Engineer: The target is the C-terminal domain-containing protein related to microcin J25-processing protein McjB, from Thioclava: MRWRRPILHDARLLFEALVTVVRVRIDLWRHRHDALRKIVVSNAARFPEPKAADRGTLAEISWAVAAAARLVPQATCLTQATSGQLLLARRGIDSTVRLSLPMGGDEFRPHAWLMSDNIIVLGGTRAEFARHTLLKNMTAFSQGEARP

The starting design is a 69-residue minibinder: MSDKEREERAAERLEQLREIAKKNNLNKSVRSTEKDGVFTVIVRNLDTGEIDTLNITDDELFLIFEKYQ

Here is the predicted structure of the unmutated complex.
Amino acid sequence: MRWRRPILHDARLLFEALVTVVRVRIDLWRHRHDALRKIVVSNAARFPEPKAADRGTLAEISWAVAAAARLVPQATCLTQATSGQLLLARRGIDSTVRLSLPMGGDEFRPHAWLMSDNIIVLGGTRAEFARHTLLKNMTAFSQGEARP
Amino acid sequence: MSDKEREERAAERLEQLREIAKKNNLNKSVRSTEKDGVFTVIVRNLDTGEIDTLNITDDELFLIFEKYQ
Repeated sequence: MRWRRPILHDARLLFEALVTVVRVRIDLWRHRHDALRKIVVSNAARFPEPKAADRGTLAEISWAVAAAARLVPQATCLTQATSGQLLLARRGIDSTVRLSLPMGGDEFRPHAWLMSDNIIVLGGTRAEFARHTLLKNMTAFSQGEARP
Repeated sequence: MSDKEREERAAERLEQLREIAKKNNLNKSVRSTEKDGVFTVIVRNLDTGEIDTLNITDDELFLIFEKYQ
């Protein structure tokens, strides 16, 4: 038999993820992506430097966002990626939301990904990602950029 | 610009992008460049050599990506 997680931890994480997905969905529906971007950056800024991401934490965030998204109408790939980024930023873990277009195929579907430490947290597989052209990257932590 | 107008512009850009994709079938090259918050998507039909371009602003880009799953 497999290992069991504390039920209280999983329930708290799922609840946090649900609230976050709902908030992100509402803000995107109201065309507030700039405000969402600022919230992500401000949460990350509470930490002087990013914490090391471990695969267990990334996997927990991934499943929590995916599970919550099944309960939220129209929680698209961008909603999920942004929600995961916010959850990681609250924990001081750096991540990047990537927006892409497929390089080929019949369906010309834009897609959003969440990555941390070169691990795809949300969006699909590495093989799928390799068939996309990147348009935009949005990182939670400042990485040596000049500031005003 | 109202939220409704922004959604309509984004829907128009998405429809234009889909039309370009259909026109150029499976044998195409897709590239993009960014200048001053405007993304230029360049699609070359490898069968005919025809090139289609589409300019998309940052705001339109996010609205398009929010409408897809």

Where do they meet?

Analyst: The binder's second helix lies against target helices carrying Arg25, Leu28 and His33, and strands carrying Leu99 and Leu135. Its first helix and first strand reach target Phe108, in a loop. All structures and outcomes here are computed predictions, with no measurement to confirm them.

Engineer: What happens with binder Arg6 to Ser?

Analyst: Arg6, in the first helix, rests against target His31. Predicted binding is unchanged, so the starting design stays the baseline. Serine makes no lasting contact, suggesting that this one contributes little.

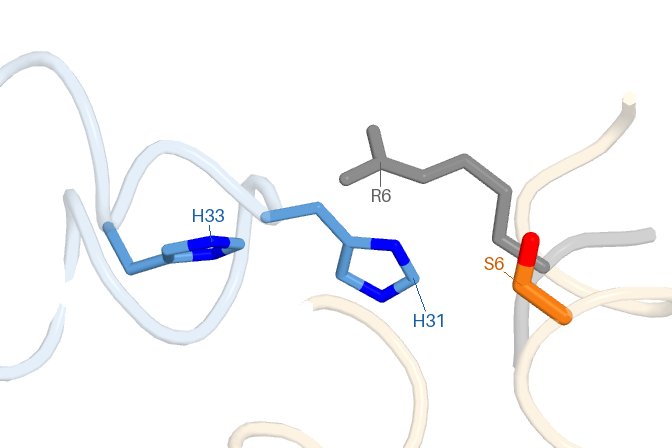
Arg6 to Ser near target His31 and His33, with the old side chain gray, the new one orange and target residues blue. Throughout, dashed lines are the polar contacts of just the one model drawn; only those that persist from model to model count as bonds in the text.

Engineer: And Leu17 to Phe with Lys28 to Phe?

Analyst: Leu17, in the first helix, touches target Leu101 and Phe108. Lys28, in the first strand, touches target Phe108 and hydrogen-bonds to the Gly105 backbone. The mutant is level by the score and is set aside. Both rings meet target Phe108, while Phe28 adds Leu101 and a backbone hydrogen bond to Thr133, perhaps offsetting the lost contacts.

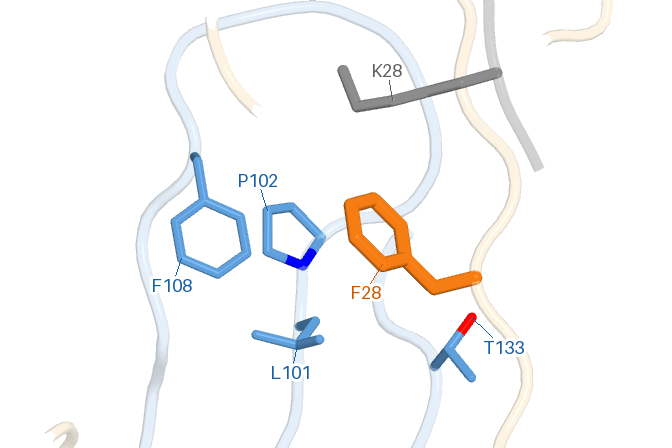
Lys28 to Phe, with target Leu101, Phe108 and Thr133.

Engineer: What about Asp3 to Gln, Leu26 to Ala and Asp59 to Tyr?

Analyst: From the first helix, a loop and the second helix, these touch target His31, Gly105 and His33, respectively. The calculation has no preference, and the baseline stands. Gln3 hydrogen-bonds to target His31 and Tyr59 contacts both histidines, while Ala26 only grazes the target loop.

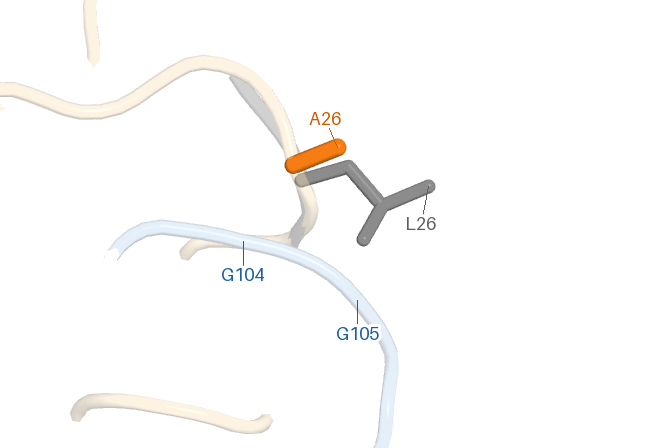
Leu26 to Ala, beside target Gly104 and Gly105.

Engineer: How about Arg6 to Ile, Leu17 to Arg and Asp58 to His?

Analyst: Arg6 touches target His31, Leu17 meets target Leu101 and Phe108, and Asp58, in the second helix, forms a salt bridge with target Lys136. Predicted binding is reduced. No reliable pose emerges, so any explanation is tentative, but placing a charge against hydrophobic residues and removing a salt bridge could both cost something.

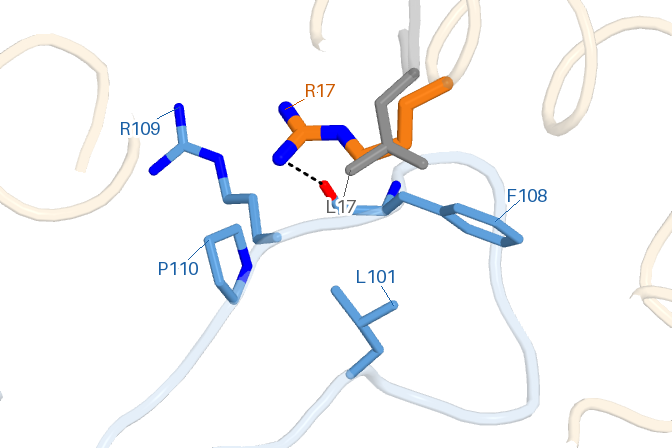
Leu17 to Arg, with target Leu101 and Phe108.

Engineer: And in the strands, Ser32 to Met with Phe39 to Ala?

Analyst: Ser32 brushes target Leu134 and Leu135, and Phe39 lies on target Leu135 and Lys136. Predicted binding is unchanged, and neither change is kept. Ala39 loses those contacts while Met32 picks them up, possibly compensating.

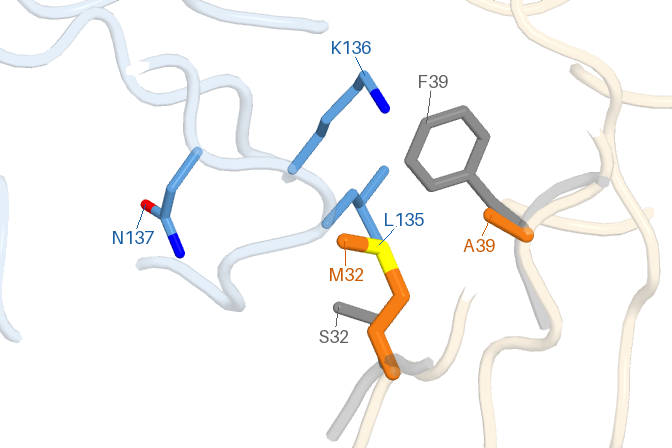
Ser32 to Met and Phe39 to Ala, near target Leu135 and Lys136.

Engineer: What does Thr33 to Val do?

Analyst: Binder Thr33, in the first strand, has no stable target contact. The mutant ties with the baseline, which stays. Valine makes none either, which probably explains the tie.

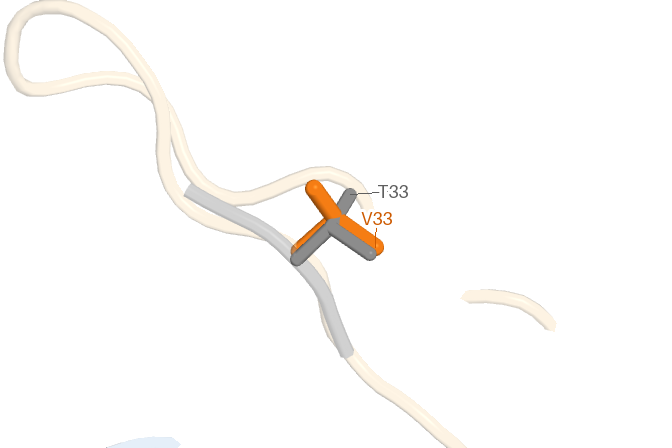
Thr33 to Val, with no target residue near enough to draw.

Engineer: And Asp3 to His, Ile64 to Gln and Phe65 to Gln?

Analyst: Asp3 touches target His31. In the second helix, Ile64 grazes target Pro110, and Phe65 sits among target Leu99, Ser100, Pro110, His111 and Leu135. This mutant is disfavored by the calculation. Its pose is too uncertain to read, though polar glutamine plausibly replaces a ring poorly in that largely hydrophobic pocket.

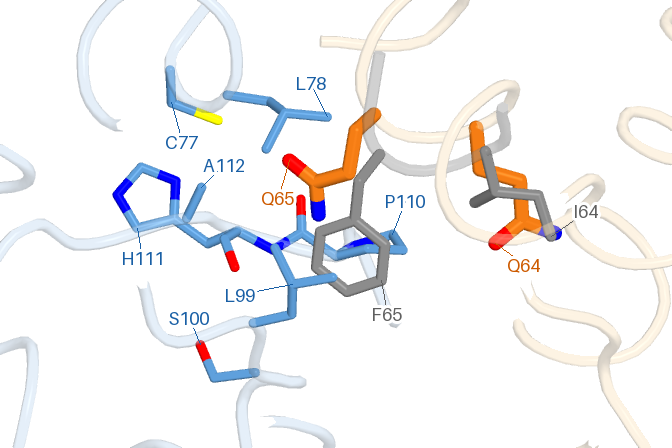
Phe65 to Gln and Ile64 to Gln, with target Leu99, Pro110 and His111.

Engineer: What about Phe39 to Leu, Phe62 to Tyr and Phe65 to Tyr?

Analyst: Phe39 touches target Leu135 and Lys136, and Phe65 fills that pocket. Phe62, a helical turn earlier, contacts target His33, Leu99, Lys136 and Met138. Predicted binding is greatly improved, and this becomes the baseline. Leu39 retains target Leu135, while Tyr62 meets target Leu28, His33, Leu78 and Met138. Tyr65 gains target Leu78 and a hydrogen bond to the Ser100 backbone. Tyrosine seems to preserve aromatic packing while adding a polar anchor, but this mutant cannot apportion the credit.

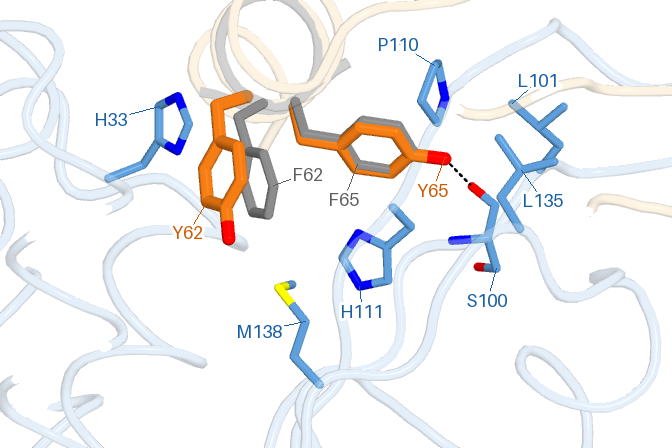
Phe65 to Tyr and Phe62 to Tyr, with target His33, Ser100, Pro110 and Met138.

Engineer: From there, Tyr62 to Gln?

Analyst: Tyr62 spans target Leu28, His33, Leu78 and Met138. The mutant is far inferior by the score. Glutamine keeps only His33 of those, so the ring's reach to the hydrophobic residues likely matters.

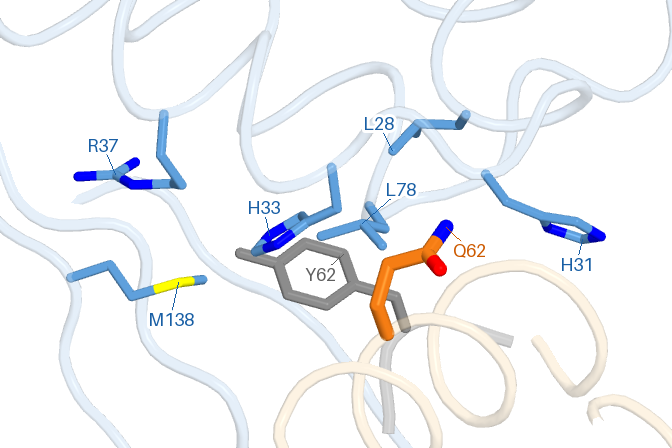
Tyr62 to Gln, among target Leu28, His33, Leu78 and Met138.

Engineer: And Asp3 to Asn with Leu17 to Phe?

Analyst: In this baseline, Asp3 hydrogen-bonds to target His31 and Leu17 touches target Phe108. Predicted binding is reduced. Asn3 merely touches the histidine, and Phe17 adds target Leu101, but the pose shifts and binder Arg18 and Ala21 lose target Phe108. Since Phe17 is tolerated in the earlier pairing, the cause may be its new context or Asn3.

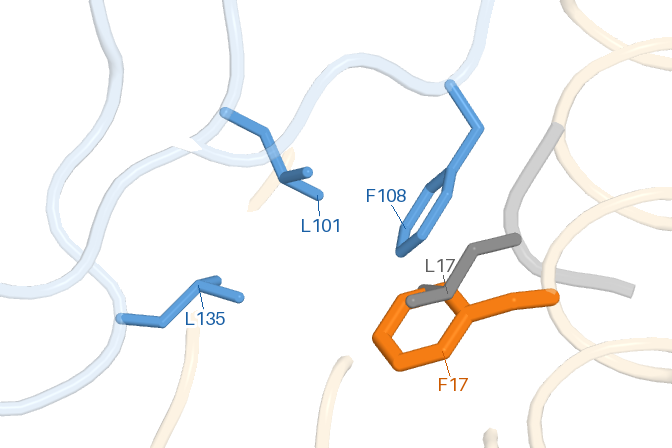
Leu17 to Phe, with target Leu101, Phe108 and Leu135.

Engineer: What about Tyr65 to Phe alone?

Analyst: Tyr65 occupies its pocket and bonds to the target Ser100 backbone. The change is disfavored by the calculation. Phenylalanine keeps most of the packing but loses that bond and target Leu78, which points to a contribution from the hydroxyl itself.

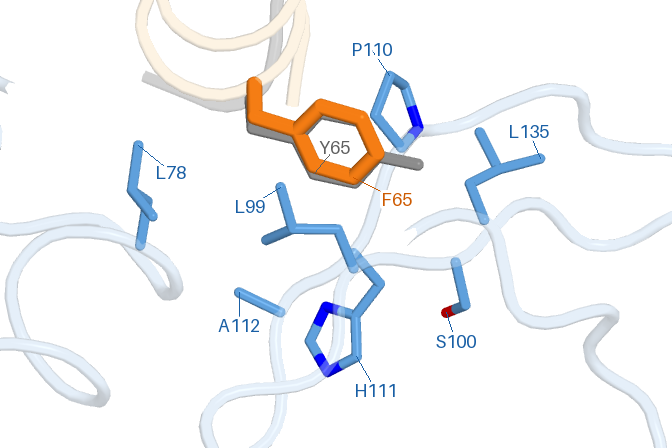
Tyr65 to Phe, with target Leu78, Ser100 and His111.

Engineer: And Gln69 to Phe?

Analyst: Gln69, at the binder's end, lightly touches target Thr76, Cys77, Arg109 and His111. The mutant is inferior by the score. The ring settles on target Pro110, apparently displacing binder Ile64. Binder Tyr62 also loses target Leu28, and Glu66 loses its backbone hydrogen bond to target Thr76.

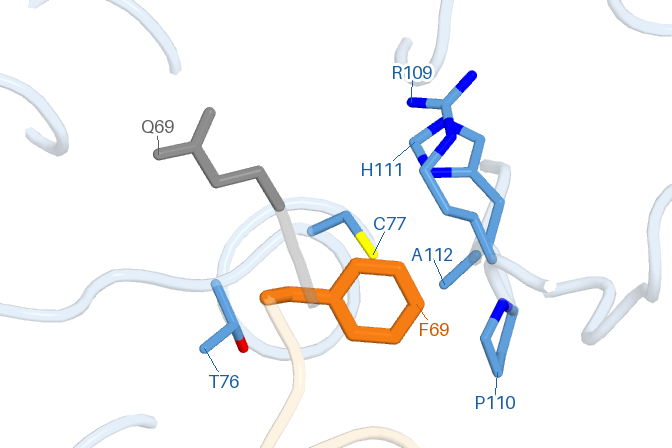
Gln69 to Phe, near target Thr76, Cys77 and Pro110.

Engineer: How do Leu17 to Gln, Glu66 to Tyr and Lys67 to Asp fare?

Analyst: Leu17 touches target Phe108. In the second helix, Glu66 forms a salt bridge with target Arg25 and contacts Leu28 and Thr76, while Lys67 skims target Thr76. Predicted binding is sharply reduced. Gln17 keeps its partner, Asp67 has none, and Tyr66 hydrogen-bonds to target Arg25 while lying against Leu28 and Trp29. Losing the charge pair is a plausible cause, though it is not isolated.

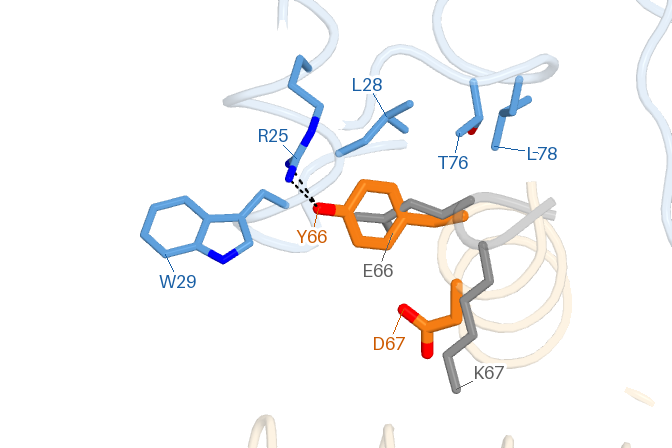
Glu66 to Tyr and Lys67 to Asp, with target Arg25, Leu28, Trp29 and Thr76.

Engineer: What about Leu63 to Ser?

Analyst: Leu63, in the second helix, leans on target His31. Predicted binding is unchanged, so leucine stays. Serine hydrogen-bonds to the same histidine, apparently an even trade.

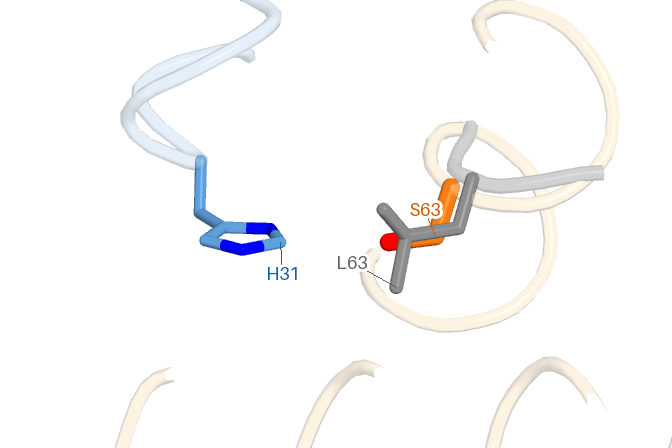
Leu63 to Ser, beside target His31.

Engineer: And Ser32 to Trp with Tyr62 to Asn?

Analyst: Ser32 now hydrogen-bonds to the target Leu135 backbone, and Tyr62 contacts target Leu28, His33, Leu78 and Met138. The pair is strongly disfavored by the calculation. Trp32 trades the bond for packing against target Leu134 and Leu135. Asn62 retains only target His33, as glutamine does, making the missing ring the likelier cause.

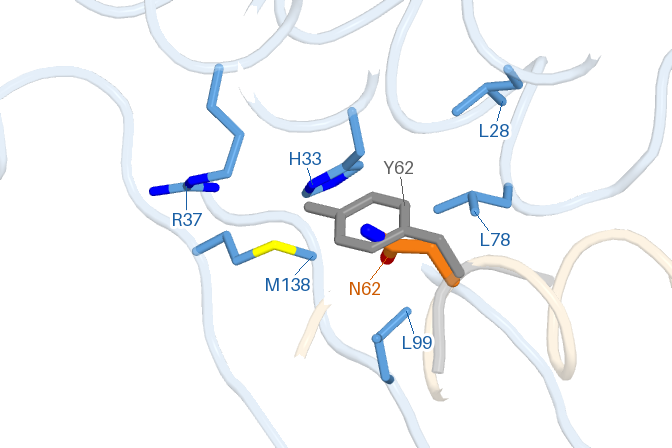
Tyr62 to Asn, among target Leu28, His33, Leu78 and Met138.

Engineer: What does Ala21 to Met do?

Analyst: Ala21, in the first helix, touches target Phe108. Predicted binding is improved, and Met21 joins the baseline. It reaches target Leu101 as well, so its long, flexible side chain probably covers more of this hydrophobic patch.

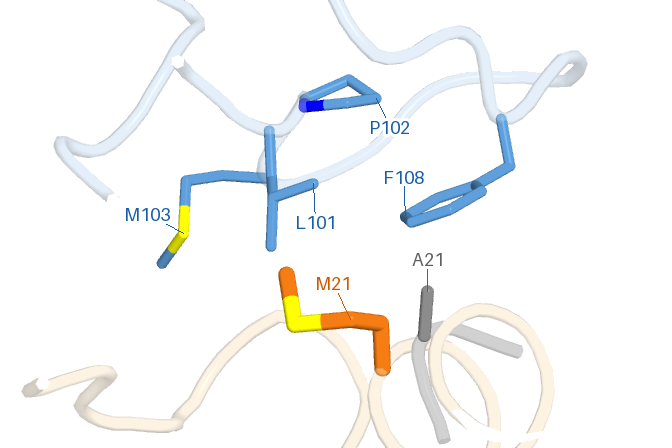
Ala21 to Met, with target Leu101 and Phe108.

Engineer: And Leu14 to Tyr with Leu26 to Gly?

Analyst: Leu14, in the first helix, touches target Phe108, while Leu26 has no persistent contact in this baseline. The mutant is superior by the score, and both changes are kept. Tyr14 lies against target Phe108 and Pro110 and hydrogen-bonds to the Phe108 backbone, which may explain the gain. Gly26 makes no lasting contact, but could contribute by altering the binder's loop.

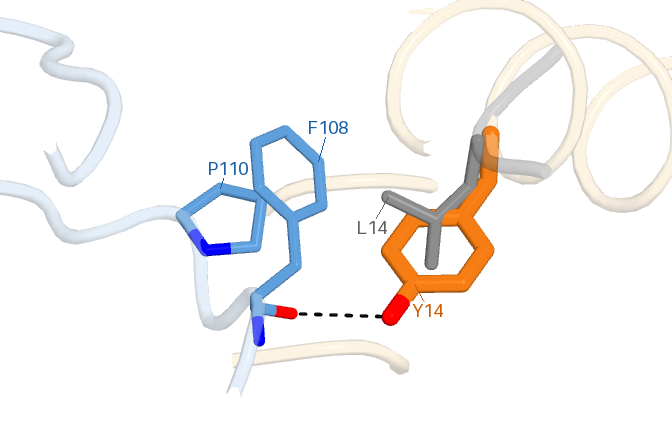
Leu14 to Tyr, with target Phe108 and Pro110.

Engineer: Which design ranks highest overall?

Analyst: That one, with predicted binding greatly improved over the start. It carries Leu14 to Tyr, Ala21 to Met, Leu26 to Gly, Phe39 to Leu, Phe62 to Tyr and Phe65 to Tyr: MSDKEREERAAERYEQLREIMKKNNGNKSVRSTEKDGVLTVIVRNLDTGEIDTLNITDDELYLIYEKYQ

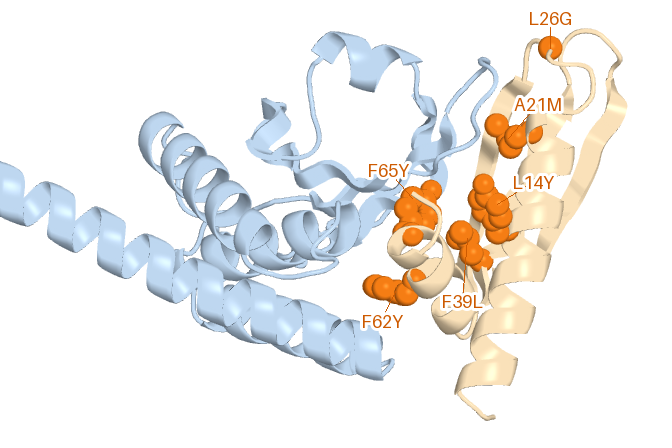
The whole final complex, with the target pale blue, the binder pale orange and side chains that differ from the start as orange spheres.

Engineer: So what does this target want from a binder?

Analyst: The predictions favor two aromatic anchors on the second helix: a ring at position 62 reaching target Leu28 and Met138, and tyrosine at 65 bonding to the target Ser100 backbone. They also favor covering target Leu101 and Phe108 from the first helix, with methionine at 21. Combined changes give less direct support for tyrosine at 14, leucine at 17, and acidic residues at 58 and 66 facing target Lys136 and Arg25.

Binder positions 6 and 63, beside target His31, appear tolerant, as does 33. The changes to avoid, by these predictions, are smaller polar residues at 62, phenylalanine at 69 and, less certainly, glutamine at 65 or polar and charged residues at 17.